Designing a nanobody against an RlpA-like double-psi beta-barrel protein

A tryptophan on a beta strand is the most distinctive residue of this site, which also holds a tyrosine, a proline and several acidic side chains. The target is an RlpA-like protein double-psi beta-barrel domain-containing protein from Agaricomycetes incertae sedis, and its sequence here may be a single domain. All structures and binding effects below are computed, and none is measured.

Target: MQFSMIAKFALLSLAASFAHGTPLASGEGQLERRQSYSNARMTWYNADGTGSCGNTVTNSEYIVALDSALYDSGAHCGKSITIEYDGKTAQATIADECPGCPSGGLDLTESLFEHFASLDVGVIYGDWYYN

Starting nanobody: QVQLVESGGGLVQAGGSLRLSCAASGSISSDNVMGWYRQAPGKQRELVATITSGGSTDYADSVKGRFTISRDNAKNTVYLQMNSLKPEDTAVYYCRHYDYLRGGHKYYWGQGTQVTVSS

Structure prediction before any mutation:
């Protein structure tokens, strides 16, 4: 008779999201307050001129353009992010909109991209989060 | 290396319509995105609508159902049909062009065209 308290543990495998740049979902441990994006597509562009946030930007600054959904009509203009790729990190500022970027994707200034890889690489996939 | 020429702005009464055009010339790839932004005095530029060379469109919530973006790929020209105009649509409207290439692309702006909607 007796008691027993055997909880049968059924493992549900969660299908990982394959949408690159999608925020990571955590079932436990809740990583509040800091949205992060993994394996996000990152390209580079010639940023000299006025960005969509209204400020003048240069290729030597560390700035990024967000995809249109995350850009959200400029709601994140001026915010700082951290980018990680291949063991390297950099901080950058949101200053532009990239309508051609996929969800969670970034378009980096030339100097910022060069911090991570040669411009000839063209596209890298890294992680980023709001600071 | 890409030049953008906007036209079609002007003064119109509330409830009226305007059609903006933006012709792109120069070194234009076949795979690009064109769009319209607007900027009212004292405000940031905001995206109004985009269209890919394949015809996929996106709109700001504030203009959905009233504005229609379209393009003529043979002329590299994008259009913004603006219907049911309201005084809050008053702004300078800017055309923007993006090459949809891997790395090395540039974003371009036109000079802008004024749209004024009187009440």
């Amino acid at each position: 008779m007796q008691f027993s308290m055997i909880a049968k543990f059924a493992l549900l495998s969660l299908a990982a999201s394959f949408a690159h740049g999608t925020p990571l979902a955590s079932g436990e441990g809740q990583l509040e307050r800091r949205q992060s994006y993994s394996n996000a597509r990152m390209t580079w562009y010639n940023a000299d001129g006025t960005g969509s946030c209204g400020n003048t930007v240069t290729n030597s600054e560390y700035i990024v353009a967000l995809d249109s959904a995350l850009y959200d009509s400029g709601a994140h203009c001026g915010k700082s992010i951290t980018i990680e790729y291949d063991g390297k990190t950099a901080q950058a500022t949101i200053a532009d909109e990239c309508p051609g970027c996929p969800s969670g994707g970034l378009d980096l200034t030339e100097s910022l991209f060069e911090h991570f890889a040669s411009l000839d690489v063209g596209v890298i996939y890294g992680d980023w989060y709001y600071n | 290396q890409v030049q953008l020429v906007e036209s079609g702005g002007g003064l119109v009464q509330a409830g009226g319509s305007l059609r903006l055009s933006c012709a792109a010339s120069g070194s234009i790839s076949s795979d690009n995105v064109m769009g319209w932004y607007r900027q009212a005095p004292g405000k940031q530029r905001e995206l109004v609508a985009t269209i890919t060379s394949g015809g996929s469109t996106d709109y700001a919530d504030s203009v959905k159902g009233r504005f229609t973006i379209s393009r003529d790929n043979a002329k590299n020209t994008v259009y913004l049909q603006m219907n049911s105009l309201k005084p809050e649509d008053t702004a300078v409207y800017y055309c923007r062009h993006y090459d949809y290439l891997r790395g090395g692309h540039k974003y371009y702006w036109g000079q802008g065209t004024q749209v004024t909607v009187s009440s």

Numbering runs sequentially along each chain and follows no antibody scheme. Every edit is to the binder, and each design is built on and compared with the current lead, which at first is the starting nanobody.

Design 1. Problem: What does Y107->N do in CDR3? Solution: The design ranks worse. The binder's tyrosine packs against target Y45 and D96 and hydrogen-bonds to target D107. Asparagine is polar too, but probably too short to fill that role, and the complex can no longer be modelled with confidence.

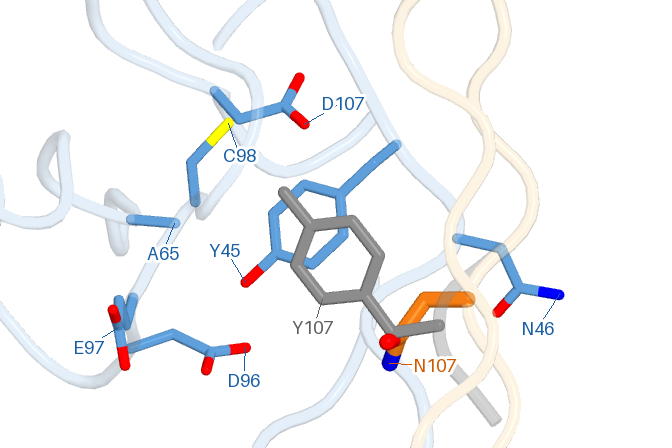
Y107->N near target Y45, D96 and D107, with the old side chain gray, the new one orange and target residues blue. Only one of the repeated predictions is pictured each time, with dashes for its possible hydrogen bonds; the description keeps to bonds found in a majority of the models.

Design 2. Problem: How does Y107->R fare at the same position? Solution: Predicted binding is reduced. A positive charge might seem suited to target D96 and D107, yet no reliable binding arrangement emerges. A flexible arginine may be a poor substitute for a flat ring lying against target Y45.

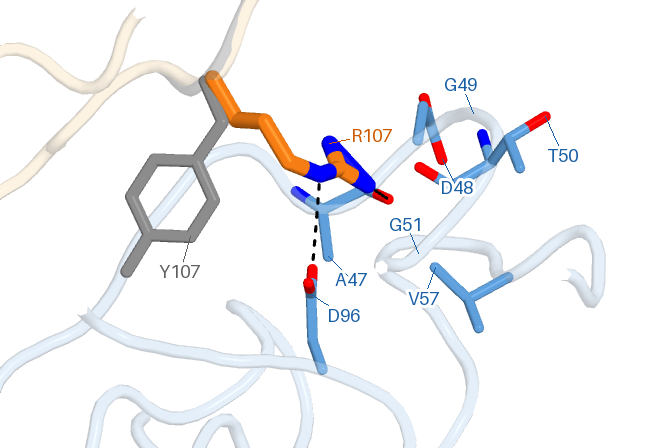
Y107->R with target T50, G51 and D96.

Design 3. Problem: What follows from Y107->F? Solution: It ranks lower, and the nanobody's placement becomes uncertain. Phenylalanine keeps the ring and lacks only the hydroxyl, which suggests that the hydrogen bond to target D107 matters alongside the packing. The starting nanobody remains the current lead.

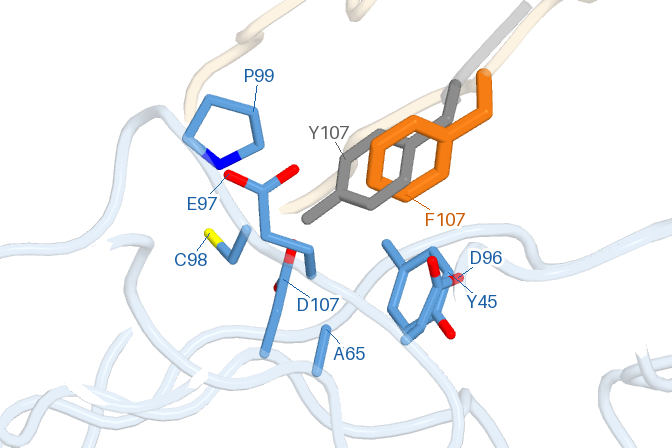
Y107->F with target Y45, D96 and D107.

Design 4. Problem: What comes of pairing V33->I in CDR1 with K106->R in CDR3? Solution: The design ranks better and becomes the current lead. Binder V33 grazes target P99 and G100, while I33 grazes only G100. Binder K106 hardly reaches target N46, whereas R106 packs against it, perhaps helped by its broad, flat tip. That is the more visible change, but neither edit is tested alone, so both carry forward with shared credit.

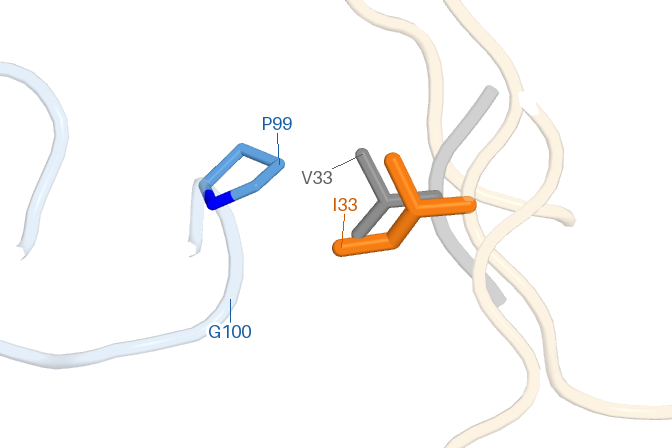
V33->I with target P99 and G100.

Design 5. Problem: How do Y100->S and Y107->E work together in CDR3? Solution: Predicted binding is greatly reduced, with no trustworthy model of the complex. In the current lead, binder Y100 packs on target C98 and G100 and hydrogen-bonds to the backbone of that glycine. Serine has little of its reach, while glutamate at binder 107 would face the like charges of target D96 and D107. Either edit could be responsible.

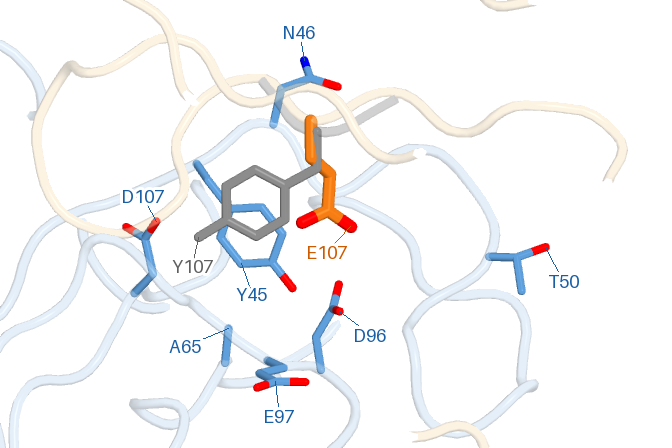
Y107->E, laid onto the earlier design's pose, with target Y45, D96 and D107.

Design 6. Problem: What is the effect of H105->Y in CDR3? Solution: The design ranks far worse. The binder's histidine packs against target T43, Y45 and D107 and hydrogen-bonds to D107, while its backbone bonds with those of target W44 and N46. Tyrosine leaves the docking unresolved, possibly because it cannot match the small ring's shape and polar contact.

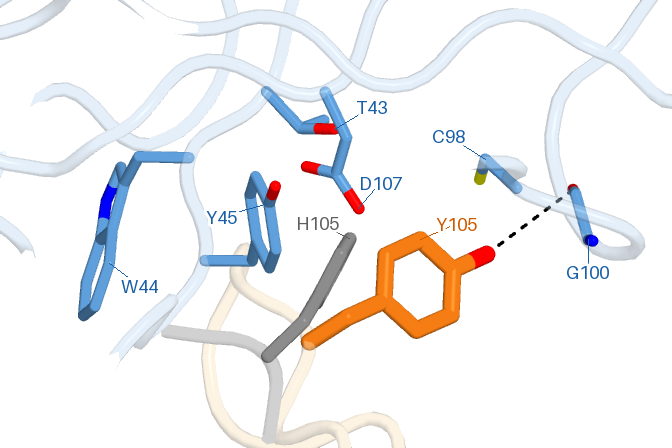
H105->Y with target T43, W44, Y45 and D107.

Design 7. Problem: Where does I33->K in CDR1 leave the design? Solution: It ranks much lower, and no dependable complex is predicted. Binder I33 only brushes target G100, so its contacts do not explain a drop this large. A charged side chain may sit badly beside the target's uncharged P99 and G100, or unsettle the nanobody's own loops.

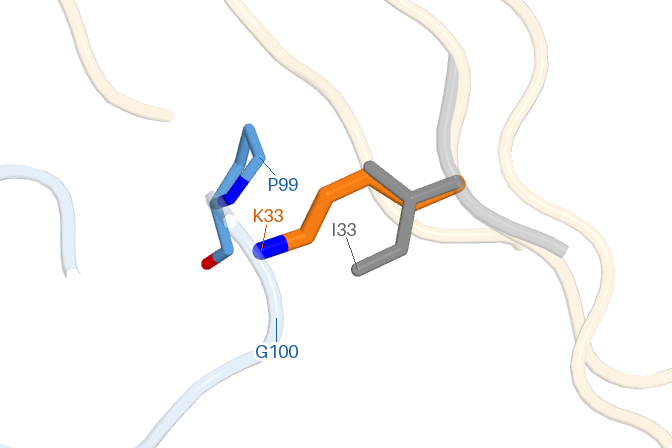
I33->K with target P99 and G100.

Design 8. Problem: What happens with R96->D in CDR3? Solution: Predicted binding is sharply reduced. Binder R96 forms a salt bridge with target D96, and aspartate puts a negative charge in its place, near target E97 as well. Repulsion replacing attraction plausibly explains why the model finds no convincing fit.

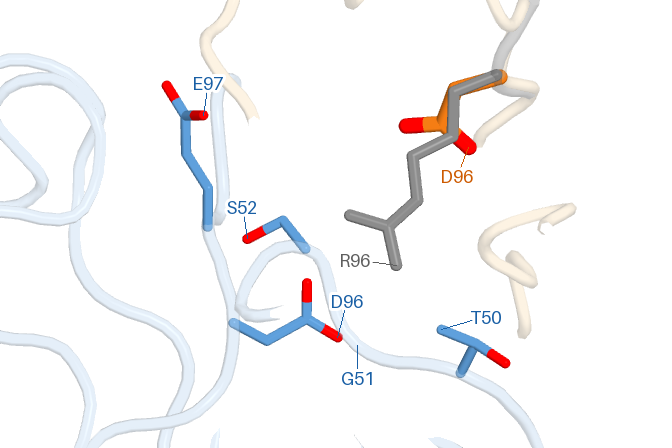
R96->D, laid onto the earlier design's pose, with target S52, D96 and E97.

Design 9. Problem: What do G104->V and R106->I do together in CDR3? Solution: The pair ranks worse. Binder V104 packs on target W44, which the glycine only skims, but I106 retains just a light touch on target N46. Binder H105 also loses its backbone bond with target W44, and binder Y100 its packing on target C98. The loop seems to shift, though the cause cannot be assigned to one edit.

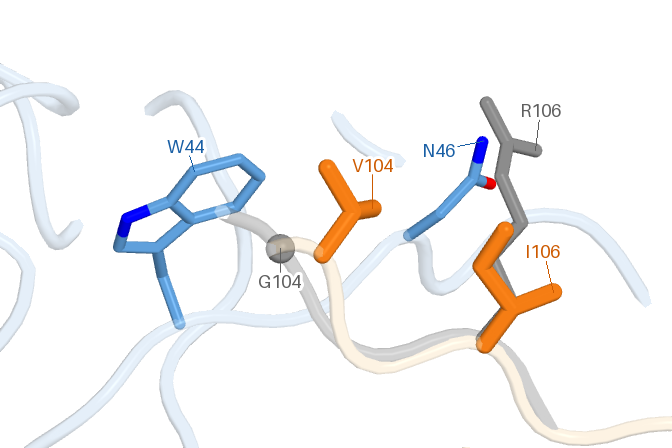
G104->V and R106->I with target W44 and N46.

Design 10. Problem: How does Y107->W compare with the current lead? Solution: It ranks far lower, without a well-defined position on the target. Tryptophan is aromatic and can donate a hydrogen bond, but it is wider than tyrosine and holds its donor elsewhere. Like the other replacements, it probably cannot both pack on target Y45 and D96 and bond to target D107.

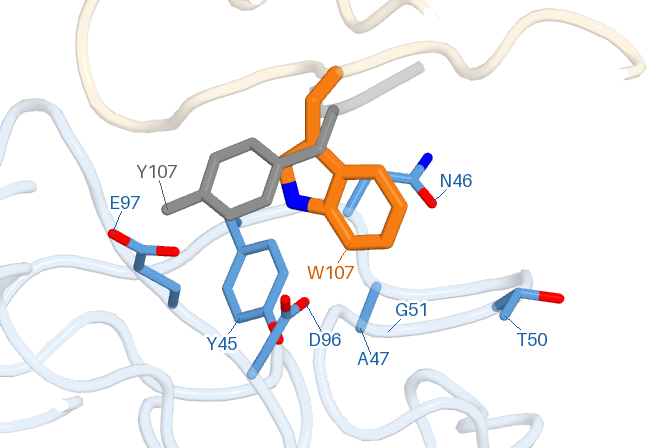
Y107->W with target Y45, D96 and E97.

Design 11. Problem: What results from H105->F? Solution: Predicted binding is much reduced, and the modelled complex is unreliable. Phenylalanine offers a ring for target T43 and Y45 but no hydrogen bond for target D107. Taken with the tyrosine result, this suggests that being aromatic is not enough here.

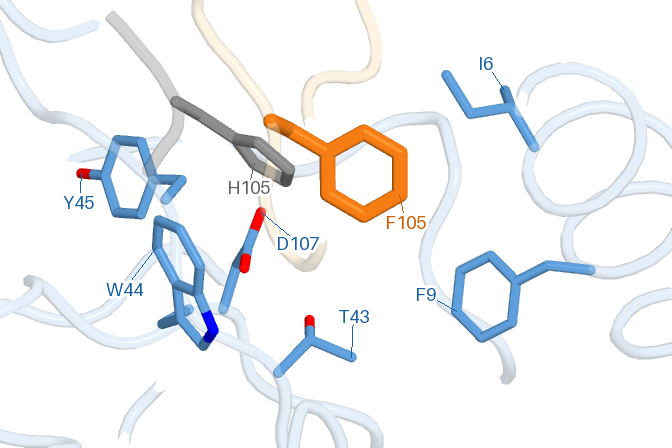
H105->F with target T43, Y45 and D107.

Design 12. Problem: How does CDR1 respond to S29->F with I33->V? Solution: The design ranks far worse and has no secure placement. Binder S29 makes no lasting target contact and I33 only a faint one with target G100, so contacts offer little explanation. The starting nanobody accommodates V33, which casts suspicion on the bulky phenylalanine, but that edit is never tested alone.

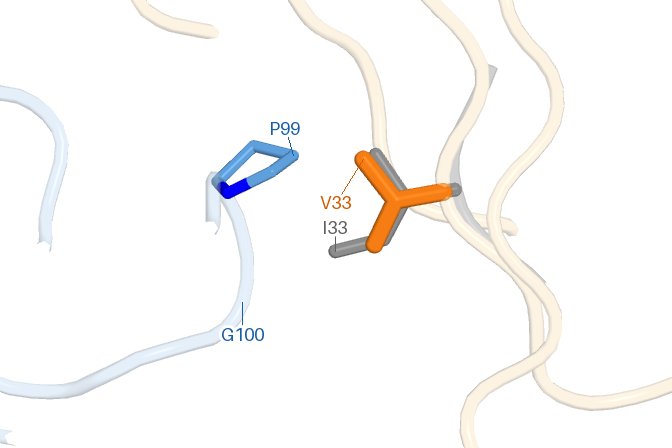
I33->V with target P99 and G100.

Design 13. Problem: What does Y100->D do in CDR3? Solution: Predicted binding is reduced. Aspartate makes no consistent target contact, giving up the tyrosine's packing on target C98 and G100 and its bond to the glycine's backbone. Binder Y98 now packs on target G100, while binder T50 leaves target P99. A short, charged side chain seems unable to cover this loop.

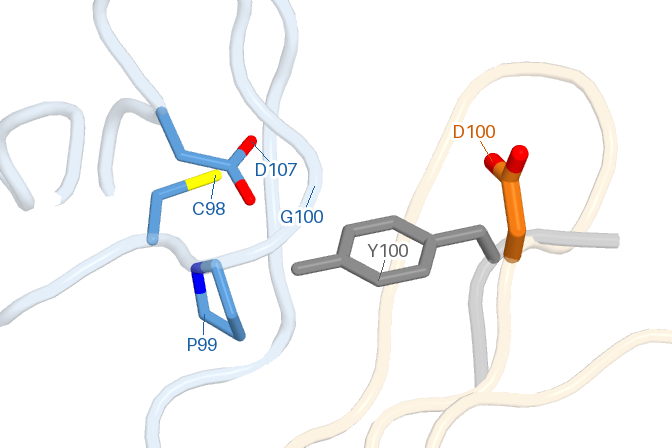
Y100->D with target C98, P99 and G100.

Design 14. Problem: What comes of R96->S with R106->P in CDR3? Solution: The pair ranks much lower, and how it would dock is unclear. Serine cannot form the salt bridge to target D96. Proline removes the arginine that packs on target N46 and may distort the backbone between binder H105 and Y107. These effects cannot be separated, and design 4 remains the current lead.

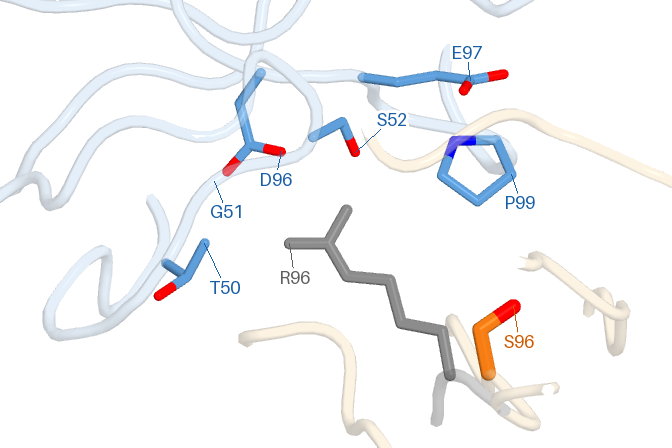
R96->S with target S52, D96 and E97.

Design 15. Problem: What is the effect of G103->M in CDR3? Solution: Predicted binding is improved, and the edit joins the current lead. The binder's glycine offers a backbone hydrogen bond to target W44. Methionine instead packs against W44 and reaches target D120 and G122. Its long, flexible, nonpolar side chain likely suits the tryptophan's broad ring and extends the interface.

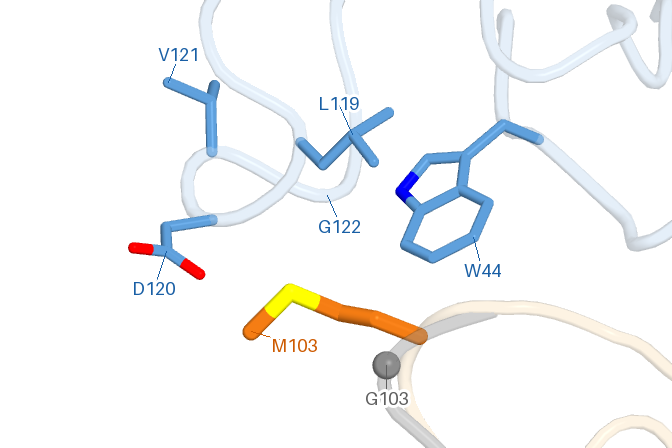
G103->M with target W44, D120 and G122.

Design 16. Problem: How does Y98->W fare in CDR3? Solution: It ranks far better and takes over as the current lead. Like the tyrosine, binder W98 packs on target P99, and it adds a hydrogen bond to the backbone of target E97, presumably through its ring NH. Binder Y107 gains packing on target A65, while binder T50 loses contact with target P99. The gain probably comes from one ring both covering the proline and reaching a polar partner.

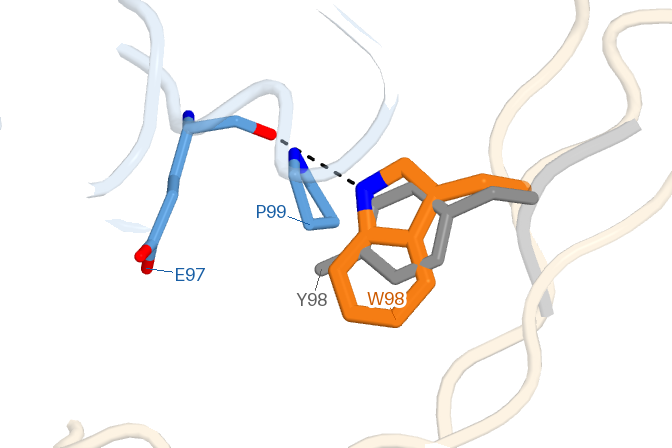
Y98->W with target E97 and P99.

Design 17. Problem: What follows from H105->Q? Solution: The design ranks far lower. Glutamine keeps the backbone bonds with target W44 and N46 and the packing on target Y45, but loses the packing on target T43 and D107 and the hydrogen bond to D107. Backbone pairing thus appears insufficient, and all the replacements point to histidine's combination of compact ring and polar nitrogens.

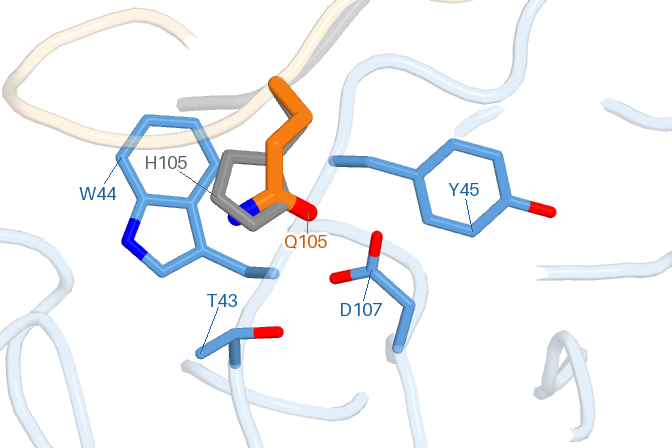
H105->Q with target T43, Y45 and D107.

The best overall is design 16, which carries V33->I, Y98->W, G103->M and K106->R. It ranks far better than the starting nanobody, and its interface is predicted with confidence.

Final nanobody: QVQLVESGGGLVQAGGSLRLSCAASGSISSDNIMGWYRQAPGKQRELVATITSGGSTDYADSVKGRFTISRDNAKNTVYLQMNSLKPEDTAVYYCRHWDYLRMGHRYYWGQGTQVTVSS

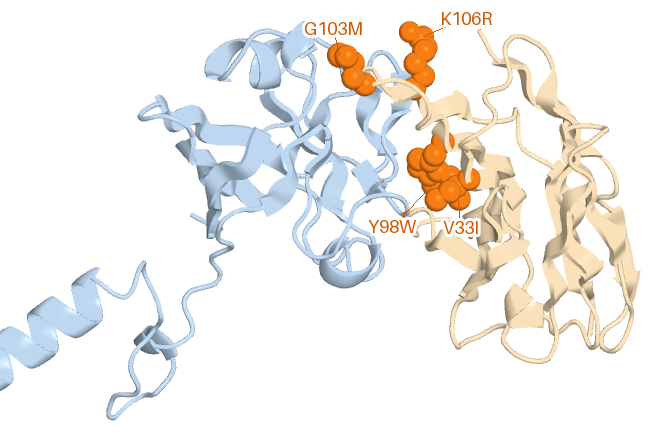
The whole final complex, with the target pale blue, the binder pale orange and side chains that differ from the start as orange spheres.

The predictions favor a binder whose CDR3 combines close packing with well-placed polar groups. Binder H105 and Y107 form the core, each packing on target Y45 and hydrogen-bonding to target D107, and every replacement tried at either position ranks lower. Binder 96 is best kept as arginine, opposite target D96. Along the target's stretch from E97 to G100, the models prefer large rings that also bond to the backbone: tryptophan at binder 98 and tyrosine at 100. Methionine at binder 103 suits target W44.

Around that core, binder I33 on target P99 and binder R106 on target N46 are favored as a pair. The binder's framework residues Y37, L47 and W109 together contact target T50, S52 and E97, though no edit tests them. The predictions argue against acidic side chains at binder 96 or 100, lysine at 33, and swaps at 105 or 107 that preserve only the ring or only the polarity.